# Designing a minibinder for DNA phosphorothioation-associated protein 4

The target is DNA phosphorothioation-associated protein 4 from Methanosarcinaceae.

Target sequence: MGIRDIFGRNININHEIRDRYDNISSGFIFKDNPDLKDNKHIFMLCLALGYKVNNRLPFKDPVGLLNVSSFSDEDLWTIASVAVDETEDLKVITSGPDMKKIASEYAHGGLAELEQLIADYGSDEGLELALEKIATESLGNN

Starting binder sequence: MSFISFLFAKPGSPQFVLAFRAERLEKNKEKLDREIKILEELVKSGDEEYADYLEDLKEYRRHVFG

The predicted pose of the binder on its target:
Amino acid sequence: MGIRDIFGRNININHEIRDRYDNISSGFIFKDNPDLKDNKHIFMLCLALGYKVNNRLPFKDPVGLLNVSSFSDEDLWTIASVAVDETEDLKVITSGPDMKKIASEYAHGGLAELEQLIADYGSDEGLELALEKIATESLGNN
Amino acid sequence: MSFISFLFAKPGSPQFVLAFRAERLEKNKEKLDREIKILEELVKSGDEEYADYLEDLKEYRRHVFG
């Protein structure tokens, strides 16, 4: 069974979260990357930040507002790897609902982190530097 | 591609997401390789029911660790 059959059609957020995504995307963040107006890119960035700080945050009134068709195969396997790490169970890659719930909740937890970074750094260049520092600290400087 | 060039990948990319927990992912690689080896033996012996799961794990390995 292929990864897209496992994930199905939609990934949940809610309308409140969607409005926050729209606010971020209208701010010209990552100006050299037109794909960053796509809500799936905001979702994946929020997932990364929530995963980094280990903040898995449930939300109310889930709605399938994100189309899985907008996600690349690499995005979906990344979501799977987060789910494997979270559950410590390789079999989770066969459960689209479990993988999607984990990813959506980490993305919700990371949304506040992204909003704070944008407020603190105030520009696309400052934000990119902050994100690079965060990634470097995770990989090389224990 | 250098390690520094990797860190400048687009925010939200698979490479960027995986950078935050790289140590934990490396620990899981040994577990994954053991599971794939076990499933390969089961499929080779005719247990067709594991074939789809084995292929899913191989794709996972290729995209996450390849």

All structures and binding outcomes here are computed predictions, not measurements.

## 1. Candidate P14->V

P14, in the binder's second helix, rests against target E74. For the P14->V variant, the predicted strength of binding stays about the same, so the starting design remains the parent.

Valine touches target T78 instead, while binder F8 and K31 gain contacts with target L45 and L90, respectively. Either small nonpolar side chain seems acceptable here.

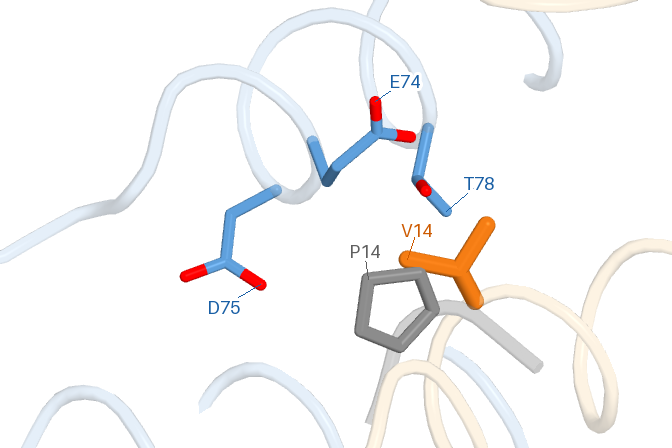
P14->V beside target E74, D75 and T78, with the old side chain gray, the new one orange and target residues blue. The close-ups each come from a single predicted structure, whose polar contacts are dashed; the description keeps to bonds found in a majority of the models.

## 2. Candidate F3->L

F3, in binder helix 1, has no consistent partner on the target. When F3->L is introduced into the parent, modelled binding holds steady, and the edit is not kept.

Leucine reaches target F30 and the binder shifts its position. A new hydrophobic contact need not bring a net gain.

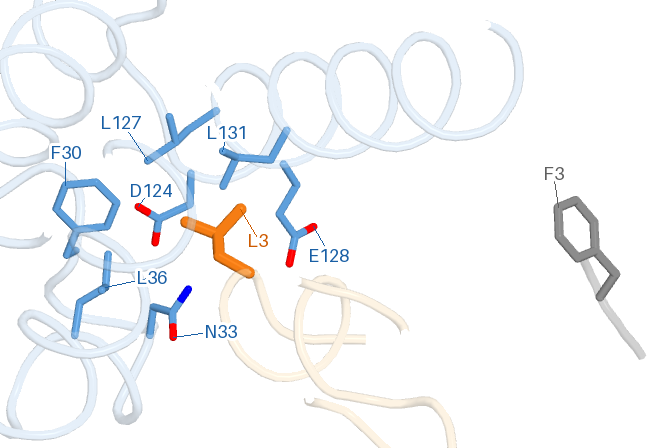
F3->L near target F30, L36 and L131, with the old binder superimposed on the new pose.

## 3. Candidate Y53->N

Y53, in binder helix 4, lies against target K91, I93 and T94. Carrying Y53->N, the binder is predicted to bind far less readily, so tyrosine stays.

The variant cannot be placed reliably on the target, leaving its contacts unknown. Small, polar asparagine probably cannot replace the ring's broad packing surface.

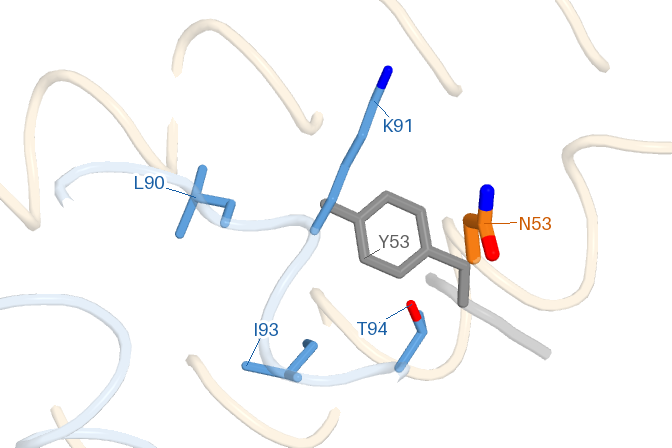
Y53->N beside target L90, K91, I93 and T94.

## 4. Candidate V17->I

V17, in binder helix 2, touches target A48 and T78. With V17->I, the binder's predicted hold is essentially unchanged, and the parent keeps valine.

Isoleucine retains both partners and adds target Y51, while binder H63 gains a hydrogen bond to target W77. The site apparently has room for the extra carbon but little need of it.

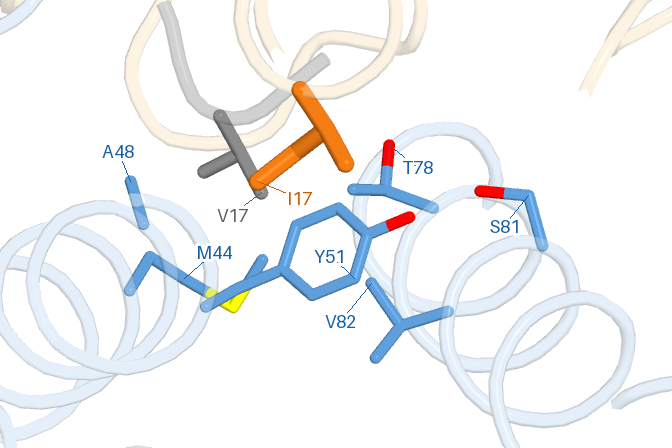
V17->I among target A48, Y51 and T78.

## 5. Candidate L25->F

L25, in binder helix 3, only grazes target S81. L25->F leaves computed binding much as it was and is not carried forward.

Phenylalanine finds no lasting contact with the target, which suggests that this position is poorly placed to use extra bulk.

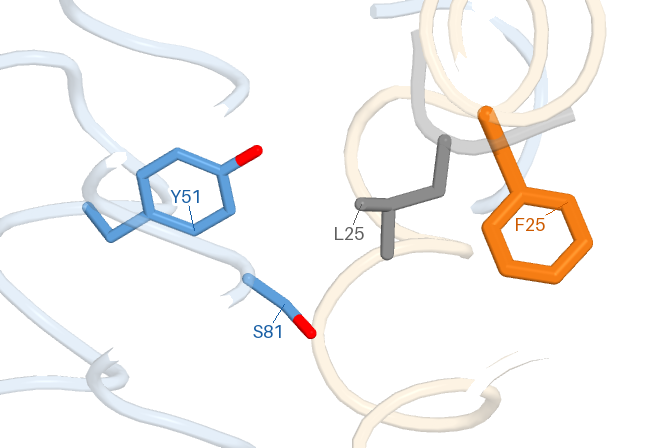
L25->F near target Y51 and S81.

## 6. Candidate D56->L

D56, in binder helix 4, makes only glancing contact with target M1, I6, W77 and I93. The predicted effect of D56->L on binding is favorable, and this candidate becomes the parent.

Leucine settles against target I6 and I93. These surroundings are hydrophobic, so the likely benefit is replacing a charge that prefers water with a side chain that is easily buried.

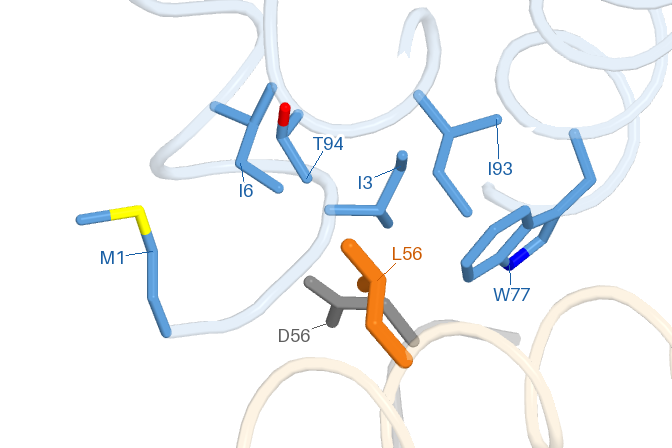
D56->L among target M1, I6, W77 and I93.

## 7. Candidate Y60->F

Y60, one turn along binder helix 4, contacts target W77, A80, S81, V84 and I93. For the Y60->F variant, predicted binding strength persists at about the parent's level, and tyrosine is retained.

Phenylalanine keeps the same partners, and binder P11 picks up target L45. The ring, more than its hydroxyl, appears to do the work.

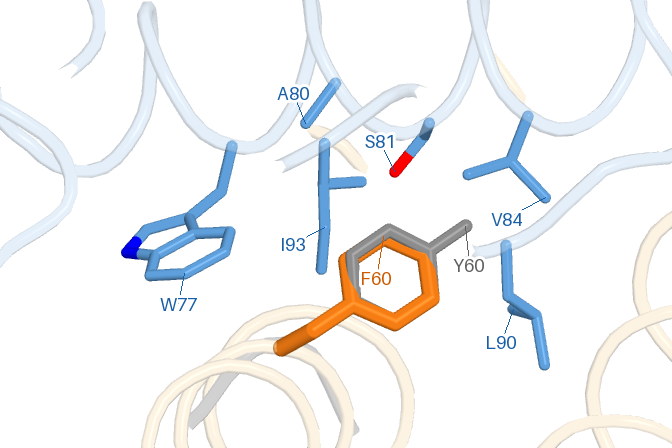
Y60->F against target W77, A80, S81, V84 and I93.

## 8. Candidate Y60->Q

The same binder tyrosine, spanning the target patch around W77, V84 and I93, now becomes glutamine. When Y60->Q enters the parent, predicted binding declines, and the edit is dropped.

Glutamine holds on to target W77 alone. Binder L56 trades target I93 for G2, and binder L57 loses target L90, although binder F20 gains a backbone hydrogen bond to target K52. A flexible polar chain probably covers this patch less well than either ring.

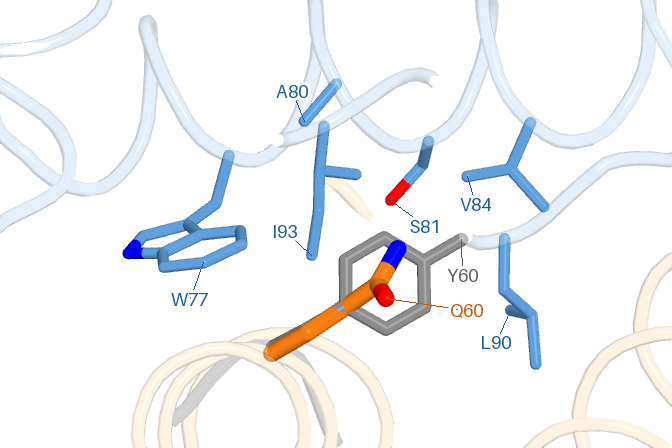
Y60->Q beside target W77, V84, L90 and I93.

## 9. Candidate L56->E

Binder L56 sits against target I6 and I93. Given L56->E, the binder is expected to bind less readily, so leucine stays.

Glutamate merely brushes target M1, I6, W77 and I93. The binder moves, and its P11 gains contacts with target L45 and L131. Both acidic residues fare worse than leucine at position 56, supporting the idea that this patch prefers a nonpolar partner.

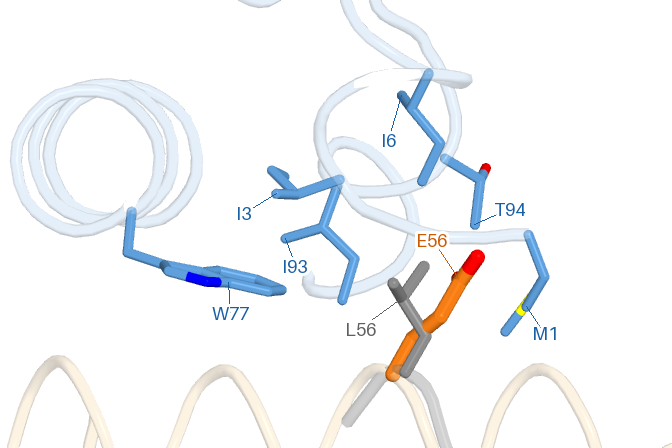
L56->E among target M1, I6, W77 and I93.

## 10. Candidate F20->V

F20, in binder helix 2, leans on target A48, K52 and S138. With F20->V, the modelled hold on the target is about the same, and the parent stands.

Valine keeps only target K52, the binder repositions, and its P14 loses target E74. The contacts do not explain why this loss of packing is tolerated.

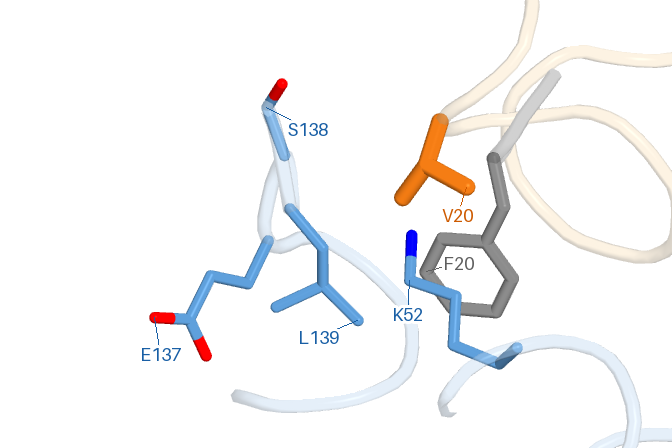
F20->V near target K52 and S138, with the old binder superimposed on the new pose.

## 11. Candidate N28->I

N28, in binder helix 3, lies just within reach of target V84 and D85. N28->I strengthens predicted binding and joins L56 in the new parent.

Isoleucine packs against both residues, and binder Y60 gains a hydrogen bond to target S81. Meanwhile, target D85 loses its salt bridge with binder R21 and its backbone hydrogen bond with binder R24, and binder L57 leaves target L90. Better nonpolar packing on target V84 plausibly helps outweigh these losses.

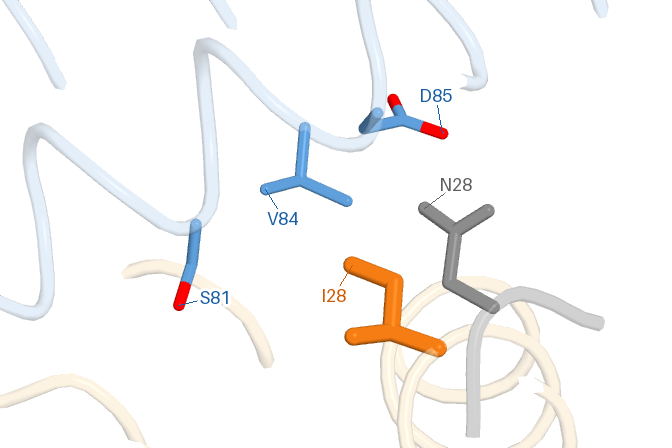
N28->I beside target S81, V84 and D85.

## 12. Candidate L32->E

L32, in binder helix 3, meets target L90. The computed effect of L32->E on binding is strongly unfavorable, and the edit is discarded.

Glutamate still touches target L90. Binder R21 and R24 recover their lost interactions with target D85, while binder Y60 loses its hydrogen bond to target S81. The likely cost is a charge pressed against a hydrophobic side chain: a contact can survive while its chemistry worsens.

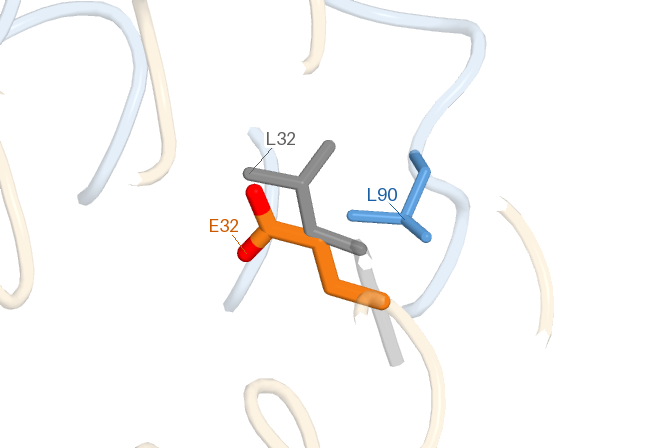
L32->E beside target L90.

## 13. Candidate Y60->F with I28

In the current parent, binder Y60 touches target W77, S81 and L90 and hydrogen-bonds to S81. For this Y60->F variant, predicted binding strength stays level, and tyrosine remains.

Phenylalanine gives up the hydrogen bond but packs against target W77, A80, S81, V84 and I93. The hydroxyl seems dispensable even when it has a partner.

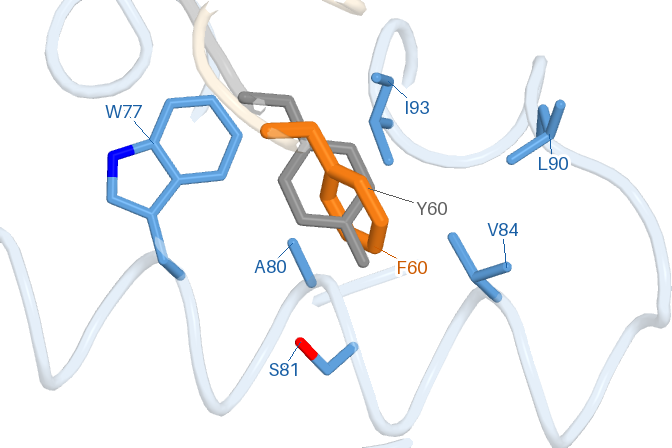
Y60->F among target W77, S81, V84, L90 and I93.

## 14. Candidate R21->K

R21, in the loop after binder helix 2, rests on target Y51 and hydrogen-bonds to its backbone. When R21->K is introduced, modelled binding holds steady, and the parent keeps arginine.

Lysine preserves both interactions and adds a hydrogen bond to target N54. Either long, positively charged donor appears to serve.

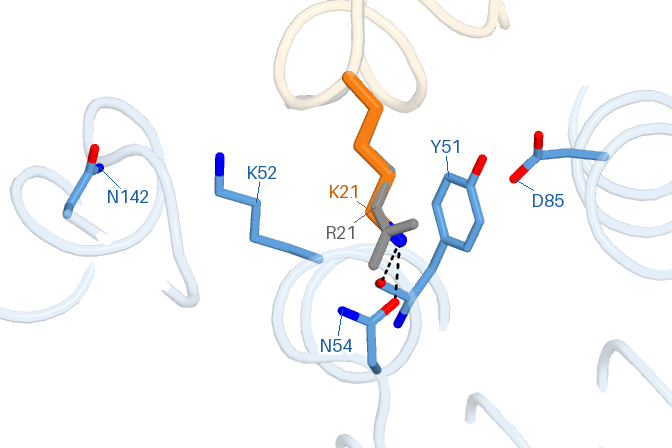
R21->K near target Y51, N54 and D85.

## 15. Candidate V17->A

Binder V17 now contacts target Y51 and T78. Bearing V17->A, the binder is predicted to bind about as before, and the edit is set aside.

Alanine has no stable target contact, and binder R21 lets go of target Y51. New contacts from binder I4 and F20 to target F30 and S81, respectively, may compensate. Position 17 evidently tolerates a range of nonpolar sizes.

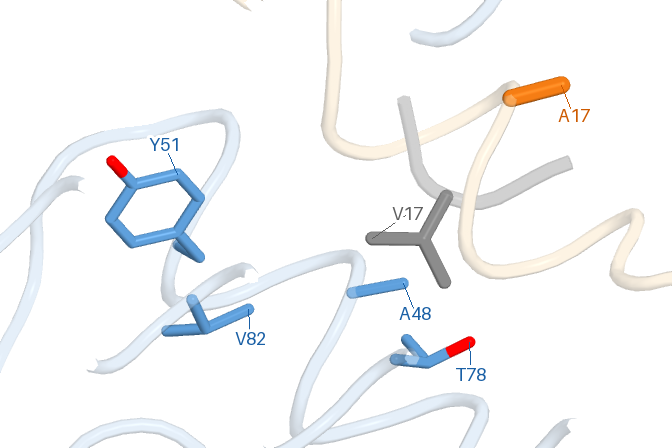
V17->A near target A48, Y51 and T78.

## 16. Candidate E23->G

E23, in the loop between binder helices 2 and 3, makes no sustained contact with the target. With E23->G, the predicted hold tightens greatly, and this candidate becomes the parent.

Glycine has no regular partner either, but binder P11, L18 and F20 gain contacts with target L45, D85 and S138, respectively. Glycine allows unusual backbone angles and may let the helices seat better. Removing a negative charge could also help, and the contacts do not settle the cause.

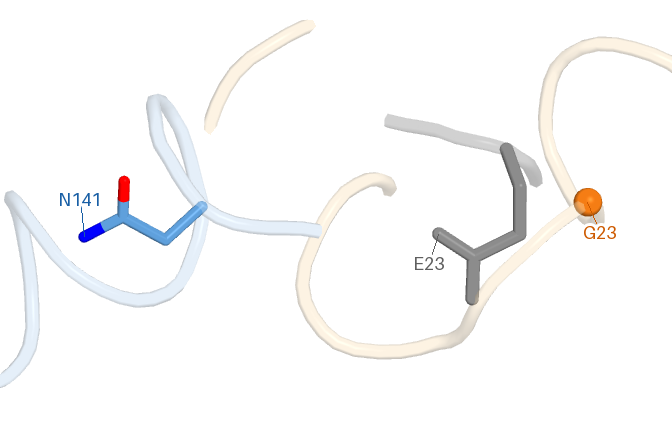
E23->G with target N141.

## 17. Candidate Q15->N

Q15, in binder helix 2, also lacks a persistent target contact. Q15->N weakens predicted binding and is not kept.

Asparagine does not engage the target either. Binder L18, F20 and Y60 lose target D85, Y51 and I93, respectively, though binder S13 gains a hydrogen bond to target E74. Asparagine favors helices less than glutamine does, so it may unsettle helix 2.

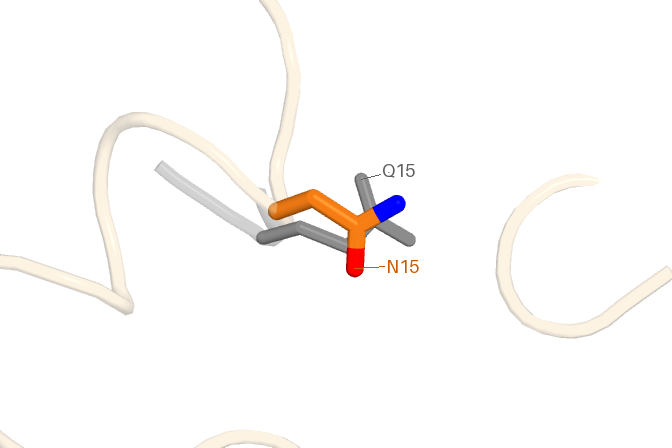
Q15->N, with no target residue close enough to be drawn.

## 18. Candidate F16->L

F16, in binder helix 2, lies across target A135 and L139. The modelled effect of F16->L on binding is unfavorable, so phenylalanine stays.

Leucine reaches only target L139, while binder L18 and H63 lose target D85 and D73, respectively. The ring's breadth probably matters as well as its hydrophobicity.

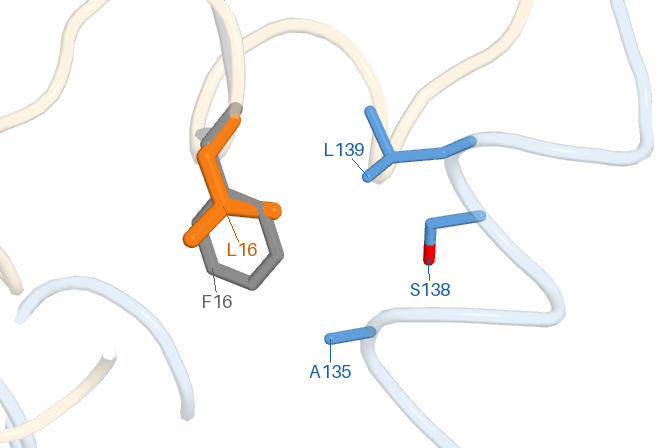
F16->L against target A135, S138 and L139.

## 19. Candidate I4->H

I4, in binder helix 1, rests against target E128. For the I4->H variant, predicted binding strength shrinks, and isoleucine is retained.

Histidine finds no steady partner. Binder F8, L18 and L56 lose target L45, D85 and I3, respectively, while binder F6 gains target L131. The more polar ring may disturb how helix 1 sits.

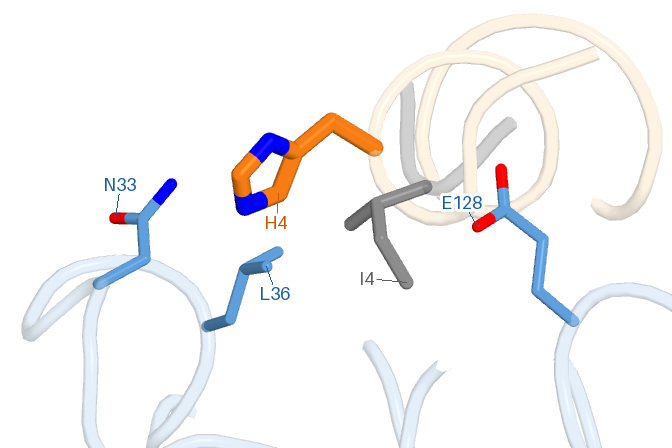
I4->H near target N33, L36 and E128.

## The final design and what the target wants

The best design is candidate 16, which carries D56->L, N28->I and E23->G. It is predicted to bind far better than the starting design, and its interface is modelled with confidence.

Final binder sequence: MSFISFLFAKPGSPQFVLAFRAGRLEKIKEKLDREIKILEELVKSGDEEYADYLELLKEYRRHVFG

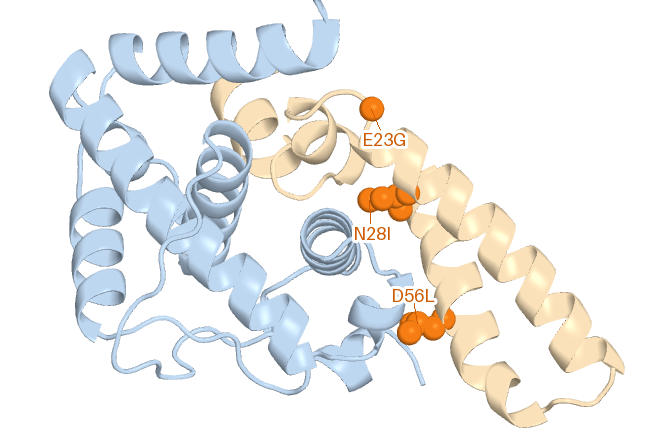
The final complex, with the target pale blue, the binder pale orange and side chains that differ from the start as orange spheres.

The predictions favor nonpolar coverage of the target surface formed by I6, W77, V84 and L90 through T94. On the binder, this means isoleucine at 28, leucine at 32 and 56, tyrosine at 53, and either tyrosine or phenylalanine at 60. The acidic or amide side chains compared at these positions all fare worse and are best avoided, especially glutamate at 32 and asparagine at 53.

Elsewhere, the predictions favor binder F16 over leucine against target A135 and L139, and binder I4 over histidine against target E128. Binder position 21 accepts arginine or lysine for hydrogen bonding near target Y51 and N54. The nonpolar swaps tried at binder positions 3, 14, 17, 20 and 25 make little difference.

Residues without steady target contacts matter too. The predictions strongly favor glycine over glutamate at binder loop position 23, and they favor glutamine over asparagine at helical position 15, possibly because these choices help present the rest of the interface to the target.